# Nanobody design against NifW

The target was the nitrogenase-stabilizing/protective protein NifW from Anaeromyxobacter: MGRALEAVRKLDLPRLFAYFGVEADLQRVEASRPAIAARFDAEVRELVRLCPALRERERFTLLREALRLAYEVGTRTVEGAGAAR

The starting nanobody (VHH), numbered sequentially along its chain, was: QVQLVESGGGLVQAGGSLRLSCAASERTFSIWSMGWFRQAPGKEREFVAAILLSIGITDYADSVKGRFTISRDNNKNTISLQMNSLKPEDTAVYYCAARRRLSSDYSEGTFDHWGQGTQVTVSS

In silico complex, binder last:
Amino acid sequence: MGRALEAVRKLDLPRLFAYFGVEADLQRVEASRPAIAARFDAEVRELVRLCPALRERERFTLLREALRLAYEVGTRTVEGAGAAR
Amino acid sequence: QVQLVESGGGLVQAGGSLRLSCAASERTFSIWSMGWFRQAPGKEREFVAAILLSIGITDYADSVKGRFTISRDNNKNTISLQMNSLKPEDTAVYYCAARRRLSSDYSEGTFDHWGQGTQVTVSS
Repeated sequence: MGRALEAVRKLDLPRLFAYFGVEADLQRVEASRPAIAARFDAEVRELVRLCPALRERERFTLLREALRLAYEVGTRTVEGAGAAR
Repeated sequence: QVQLVESGGGLVQAGGSLRLSCAASERTFSIWSMGWFRQAPGKEREFVAAILLSIGITDYADSVKGRFTISRDNNKNTISLQMNSLKPEDTAVYYCAARRRLSSDYSEGTFDHWGQGTQVTVSS
């Protein structure tokens, strides 16, 4: 019954940035959308497995950080011409 | 590039306590977790404890639960391992490790950065 996990299941990627309050250039998000989404989905699966009993505030914080990291890694991979990472 | 520097190892009597510290050299890298591994002579390196740096959630190997406590300091660049009720079987080289990924697997292959290790010796 976690609000943050419901948002992850229901919202598309651009709306997730707004929900979690993660700064992102939406044109860069669209340009790197598959990479960001794939990384975020993997991180969410591990988060649910690793931390099943989090309070809602803690879950929100971790999902926000997962989205931020997925954005950073996904945009760097696409824009960096395939350099390391 | 992250460099990890351990300190605090030494010789202690059984039942005693030691506190290890590990400082990460770089703050701009996205590190999800840091932790401790140990290796006794003739044995494989084994997981001891880990902490998620963002919210401080911890995990421990069964052999150290209740005796060891991992913590982070306020700047999140340094972790510590408080080791209480030490036993001779805790004797090992203790390594600080860090990783940039979330994983429920604590195998050493999931950690990207390693310190050089600090010796802990627990005498009878």

All structures and binding effects here are computed predictions, not measurements.

1. The I55V and I57V changes were likely neutral for predicted binding, relative to the starting design. Each removed a methyl group from a CDR2 side chain while keeping it branched and hydrophobic. Neither the start nor the mutant could be placed reliably on the target, so there were no contacts to compare. The start remained the baseline.

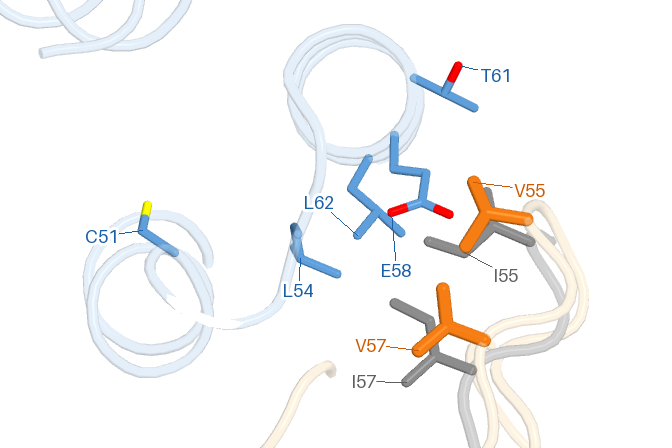
I55V and I57V near target L54, E58, T61 and L62, with old side chains in gray, new ones in orange and target residues in blue. Throughout, dashed lines are the polar contacts of just the one model drawn; some don't hold up in repeat predictions, and the text doesn't count them.

2. R100I and R101Y were predicted to make the binder more potent than the baseline. With these CDR3 arginines replaced, a credible complex appeared: Y101 lay against target R39, E43 and L69, and I100 grazed target L69. A tyrosine ring can cover both a leucine and the aliphatic stems of charged residues, which may explain the fit, although the changes were not tested separately. Both were carried forward as the new baseline.

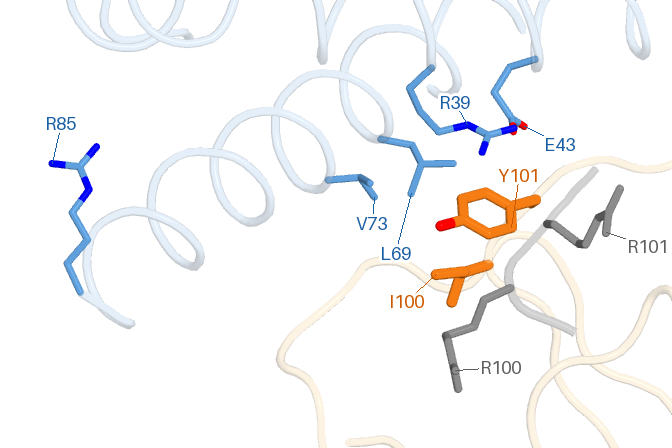
R100I and R101Y with target R39, E43, L69 and V73.

3. For the F29W and I55L mutant, the predicted verdict was a severely impaired binder. In the baseline, F29 in CDR1 rested on target V73 and R76, and I55 sat against target E58, T61 and L62. The mutant had no dependable binding mode. Both changes preserved hydrophobicity, so the larger ring or the shifted branch may have been a poor steric match. Neither was kept.

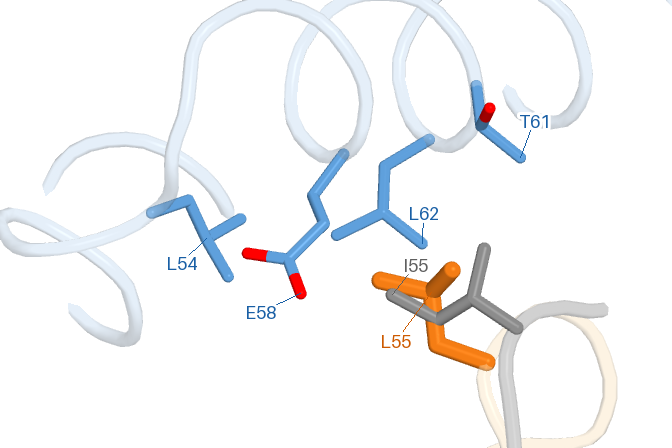
I55L with target L54, E58, T61 and L62.

4. F29K with S54K was likely detrimental to predicted binding, and the baseline stood. F29 lost the ring that had covered target V73 and R76, while S54 in CDR2, previously just brushing target L62 and E65, became long and cationic. Pairing a lysine with target E65 might seem attractive, but the model no longer settled on a complex.

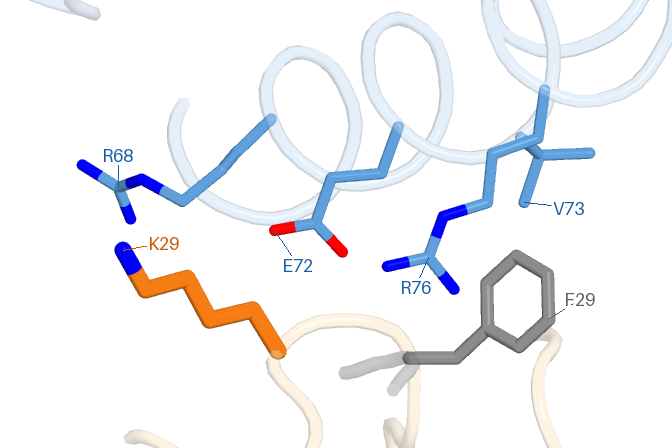
F29K overlaid on the baseline pose, with target R68, E72, V73 and R76.

5. I31R and I57F were expected to raise potency over the baseline. I31 in CDR1 had made no consistent contact, whereas R31 stretched along target E65 and L69 and formed a salt bridge with target E72. Arginine plausibly suited this helix face by offering a nonpolar stem to the leucine and a positive tip to the glutamate. I57 had only skimmed target L54 and E58, while F57 settled against target A53 and L54. Either change could have driven the gain, which came despite F29 losing its contact with target V73. This mutant became the baseline.

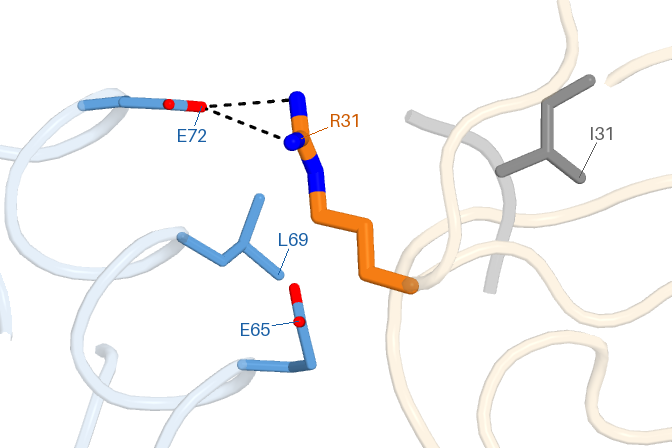
I31R with target E65, L69 and E72, the previous binder overlaid on the new pose.

6. The S54R and Y101D mutant was judged a much poorer binder in the prediction, and was dropped. S54 had lightly touched target T61, L62 and E65, and Y101 had covered target R39, E43 and L69. No reliable pose remained. Aspartate removed the ring and put a negative charge near target E43, a likely penalty. Position 54 had also now carried a long cation in two unsuccessful mutants.

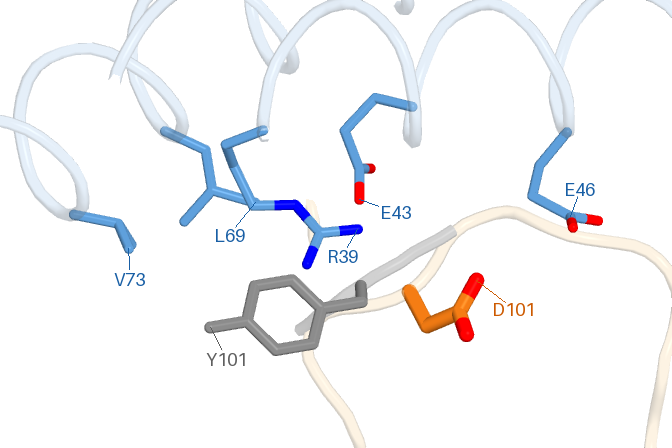
Y101D overlaid on the baseline pose, with target R39, E43, E46 and L69.

7. S54I with F57P was likely very harmful to predicted binding, relative to the baseline. The mutant could not be docked with confidence, leaving no counterpart to the light S54 contacts or to the F57 ring on target A53 and L54. Proline removes that ring and restricts the backbone, so it may have distorted CDR2. This pair alone could not show what isoleucine did at 54. The baseline was retained.

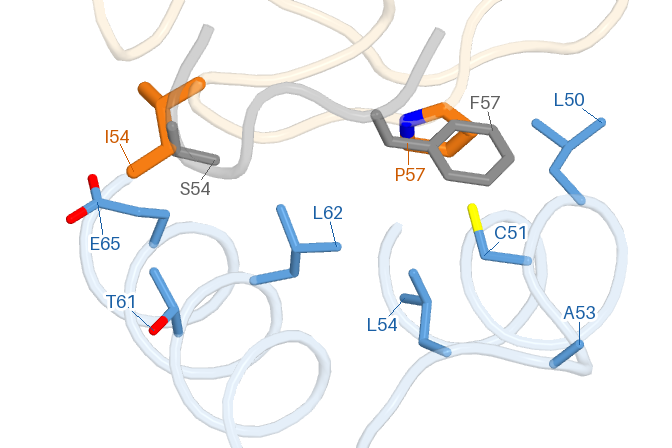
S54I and F57P with target A53, L54, T61, L62 and E65.

8. F57L and L102F were predicted to leave the binder far less potent, and were not adopted. In the baseline, L102 in CDR3 hydrogen-bonded through its backbone to target E43 and leaned its side chain on target L47. The mutant had no well-defined pose. Phenylalanine may have been too bulky for that anchoring position, or leucine at 57 may have covered target A53 and L54 less well than the ring.

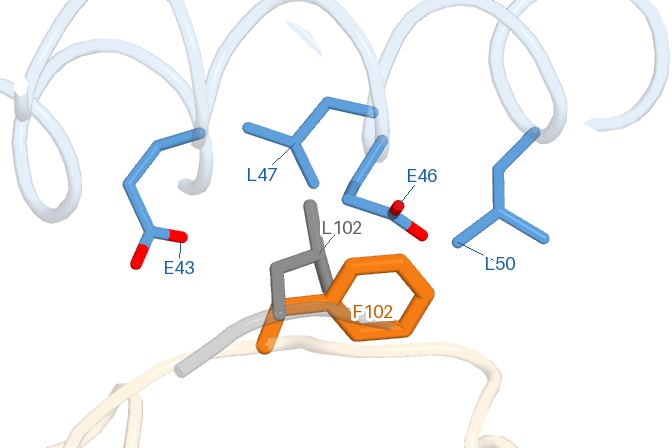
L102F with target E43, E46, L47 and L50.

9. For F57S and Y101R, the computed verdict was a greatly weakened binder, so the baseline held. The changes removed the aromatic rings lying on target A53 and L54 and on target R39, E43 and L69, and the placement became uncertain. Serine offers little nonpolar surface, and the restored arginine would bring a positive charge close to target R39.

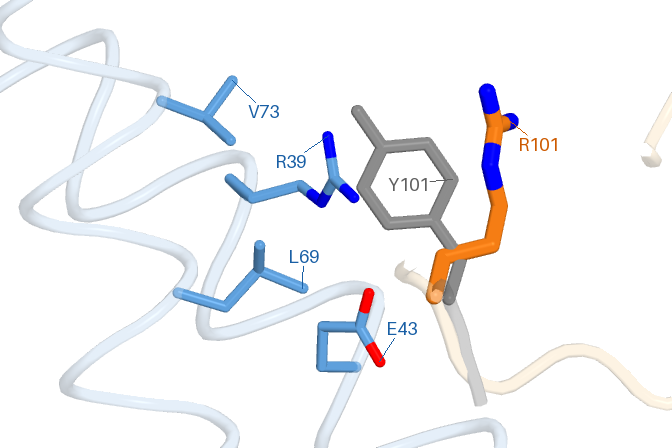
Y101R with target R39, E43, L69 and V73.

10. L52I with S54I was likely beneficial for predicted binding, relative to the baseline. Where S54 had made only glancing contacts, I54 fitted against target T61 and E65, presumably using the threonine methyl and the glutamate stem. L52 in CDR2 had rested on target L62, whereas I52 only grazed target L50 and L62. The contacts therefore pointed to position 54 as the source of the gain, without isolating it. They also made F57P the likelier problem in mutant 7. Both changes entered the baseline.

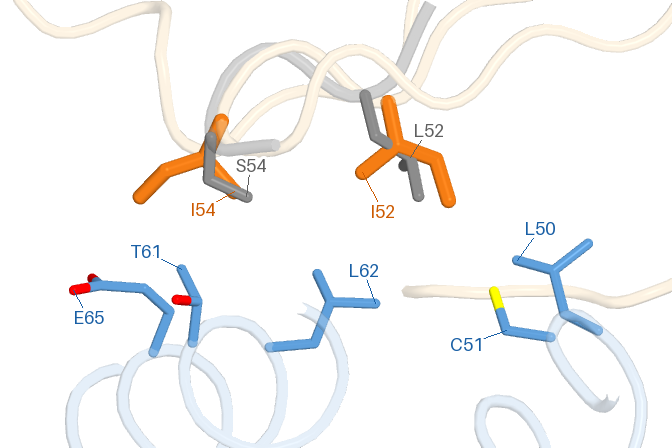
L52I and S54I with target L50, T61, L62 and E65.

11. I52M and S103V were expected to cut potency sharply, and the baseline was unchanged. Both original residues had been marginal contacts, I52 with target L50 and L62, and S103 in CDR3 with target E46 and L50. Even so, the mutant lacked a trustworthy pose. Such light contacts did not explain the loss, though an effect on loop shape was possible.

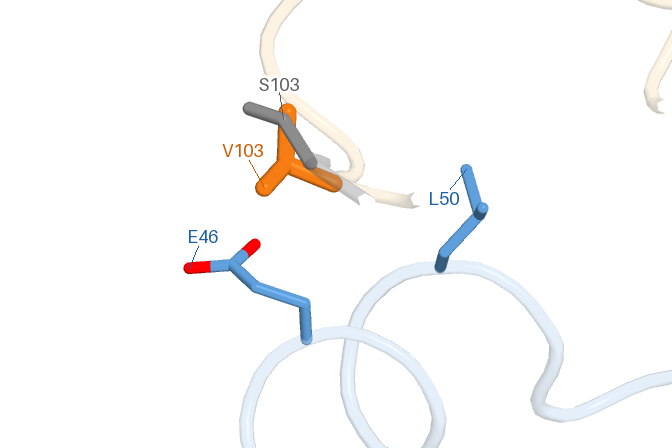
S103V overlaid on the baseline pose, with target E46 and L50.

12. The I55F and L102I mutant drew a predicted verdict of heavily impaired binding and was set aside. I55 had been seated against target E58, T61 and L62, and L102 against target L47 with its backbone bonded to target E43. Afterwards no convincing complex formed. A ring at 55 may have crowded the target helix, while isoleucine at 102 moved a branch closer to the bonded backbone.

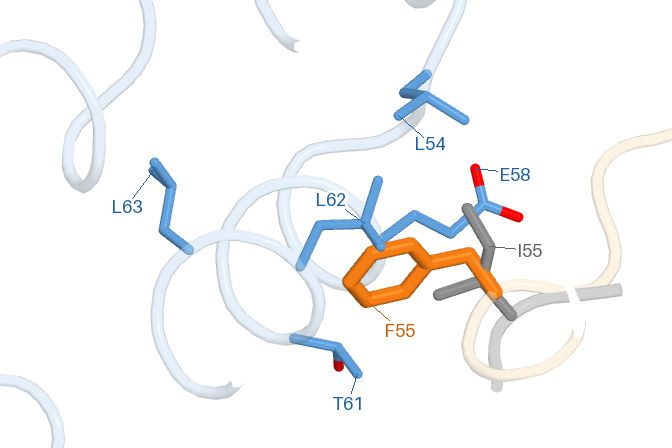
I55F overlaid on the baseline pose, with target L54, E58, T61 and L62.

13. F57N with S104I was likely to damage predicted binding severely, and neither change was retained. S104 in CDR3 had hydrogen-bonded to target E46 through both backbone and side chain, while nestling against target R49 and L50. Isoleucine has no hydroxyl and needs more room. Asparagine, meanwhile, put a polar group where F57 had covered target L54. Either could explain why the pose became unreliable.

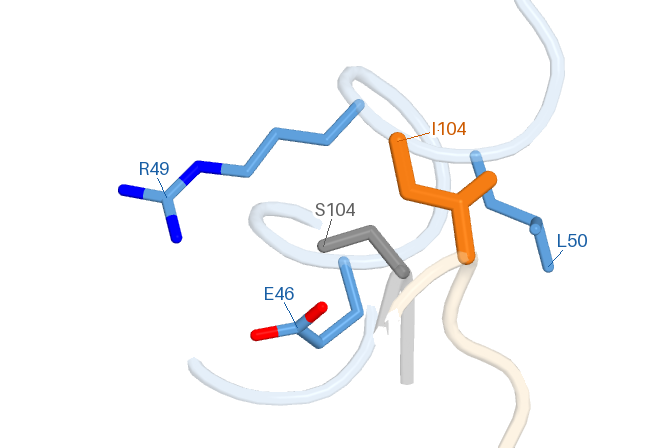
S104I overlaid on the baseline pose, with target E46, R49 and L50.

14. F57G and S104D were predicted to render the binder much less potent than the baseline, which stayed in place. Glycine left no side chain to meet target L54. Aspartate replaced the serine hydrogen-bonded to target E46 with a like charge, and the likely repulsion may have outweighed any attraction to target R49. The model found no firm binding mode.

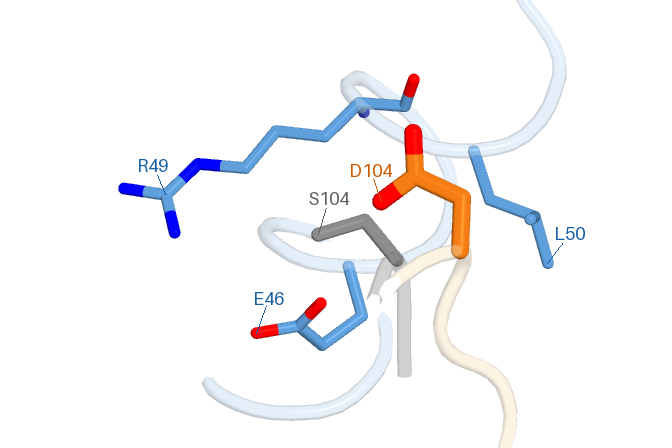
S104D overlaid on the baseline pose, with target E46, R49 and L50.

15. For R31Y and F57I, the modelled verdict was a far weaker binder, and the mutant was discarded. In the current baseline, R31 formed salt bridges with target E65 and E72 and lay along target L69. Tyrosine could not supply that charge, and the return to isoleucine at 57 removed the ring from target L54. The pose was no longer dependable. Since I31 and I57 had supported a pose in mutant 2, losing the charge and the ring was probably not the whole explanation.

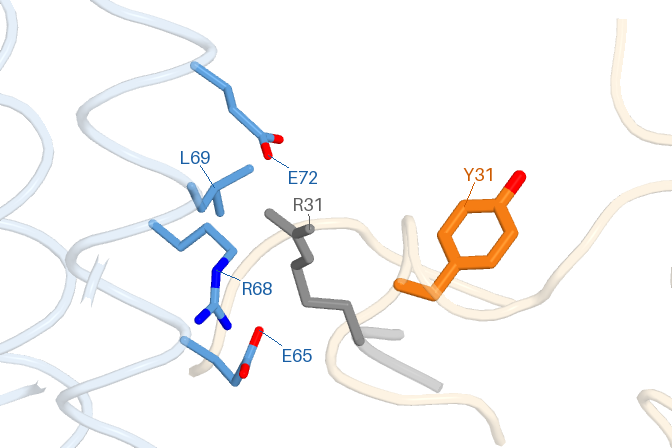
R31Y overlaid on the baseline pose, with target E65, R68, L69 and E72.

16. F57Y with L102I was likely detrimental to predicted binding, relative to the baseline. The complex nevertheless held together. Y57 kept the contact with target L54 and added target L50 and A53. I102 kept the backbone bond to target E43 and the contact with target L47, and also reached target L62. These broader contacts did not account for the decline. Because L102I was compatible with a pose here, I55F became the likelier cause of the larger loss in mutant 12. The baseline was kept.

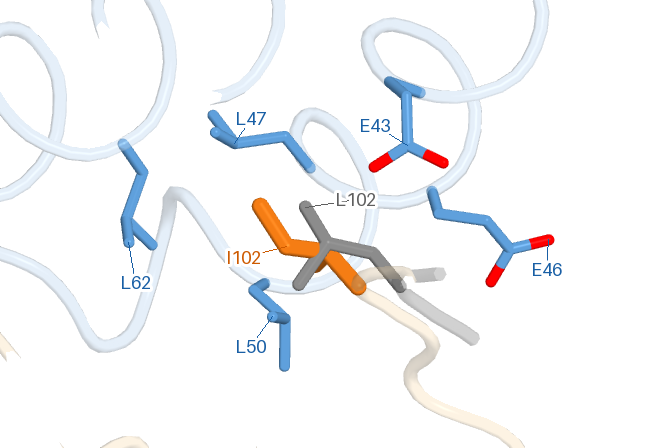
L102I with target E43, E46, L47, L50 and L62.

17. I54P and L102T were expected to lower potency greatly, and were not carried forward. Proline replaced the isoleucine lying on target T61 and E65 and may have bent CDR2. Threonine offered target L47 a shorter, more polar partner than leucine. The mutant could not be positioned reliably, so the fate of the backbone bond to target E43 was unknown.

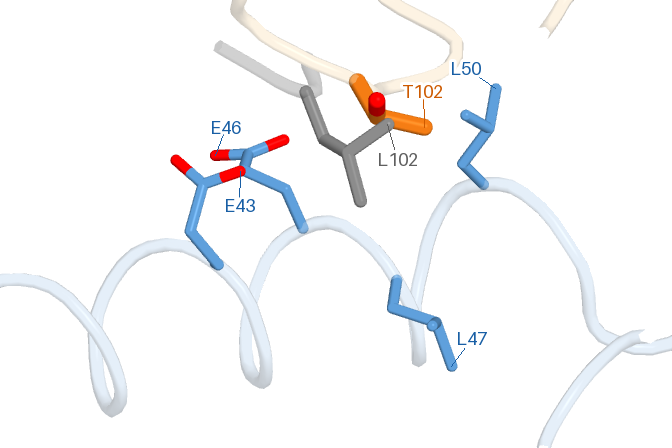
L102T overlaid on the baseline pose, with target E43, E46, L47 and L50.

18. The I52E and S103N mutant was predicted to be a badly impaired binder, leaving the baseline as it was. Glutamate introduced a charge where I52 had skimmed target L50 and L62, a likely mismatch with those leucines. Asparagine enlarged the small residue beside target E46 and L50. No credible pose emerged, and as in mutant 11, the two positions could not be assessed separately.

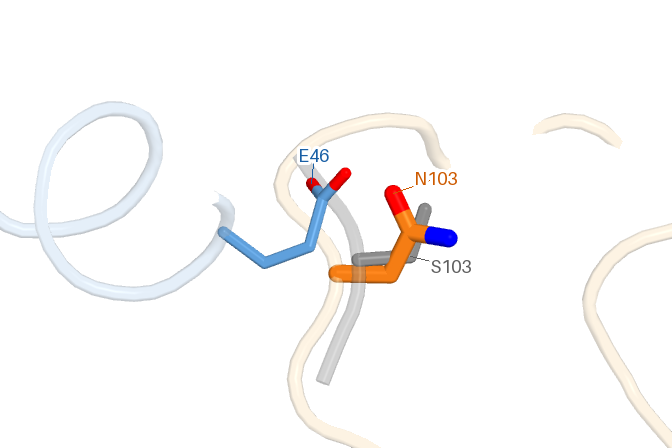
S103N overlaid on the baseline pose, with target E46.

The best design overall was mutant 10, which carried I31R, L52I, S54I, I57F, R100I and R101Y. It was predicted to bind far better than the start, with moderate confidence in the modelled interface.

Its sequence was: QVQLVESGGGLVQAGGSLRLSCAASERTFSRWSMGWFRQAPGKEREFVAAIILIIGFTDYADSVKGRFTISRDNNKNTISLQMNSLKPEDTAVYYCAARIYLSSDYSEGTFDHWGQGTQVTVSS

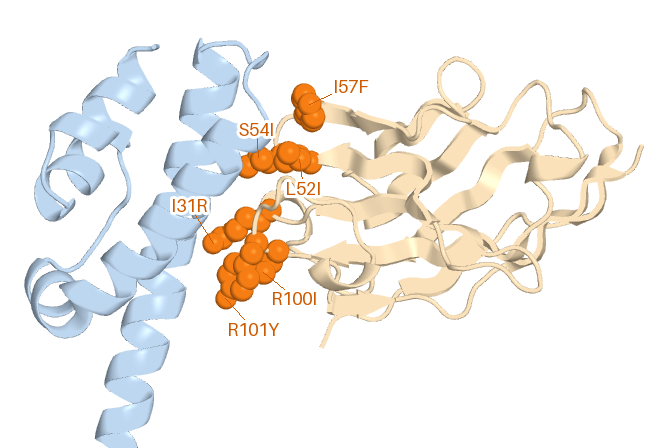
The final complex, with the target in pale blue, the binder in pale orange and side chains that differ from the start as orange spheres.

The predictions favored a binder that covered the leucines of this largely helical site with closely fitted nonpolar side chains and gave the surrounding glutamates polar partners. In CDR1, that meant arginine at 31, spanning target E65, L69 and E72. In CDR2, it meant isoleucine at 54 against target T61 and E65, isoleucine at 55 against target E58, T61 and L62, and phenylalanine at 57 on target L54. In CDR3, the preferred residues were isoleucine at 100 on target L69, tyrosine at 101 across target R39, E43 and L69, leucine at 102 on target L47 with its backbone bonded to target E43, and serine at 104 hydrogen-bonded to target E46.

The predictions disfavored mutants with charge at 52, 54, 101 or 104, proline in CDR2, extra bulk at 55 or 102 through 104, or a small or polar residue at 57. Even conservative swaps and changes at the lightly contacting positions 52 and 103 could accompany large predicted losses. Every mutant carried two changes, so these preferences remain inferences from pairs.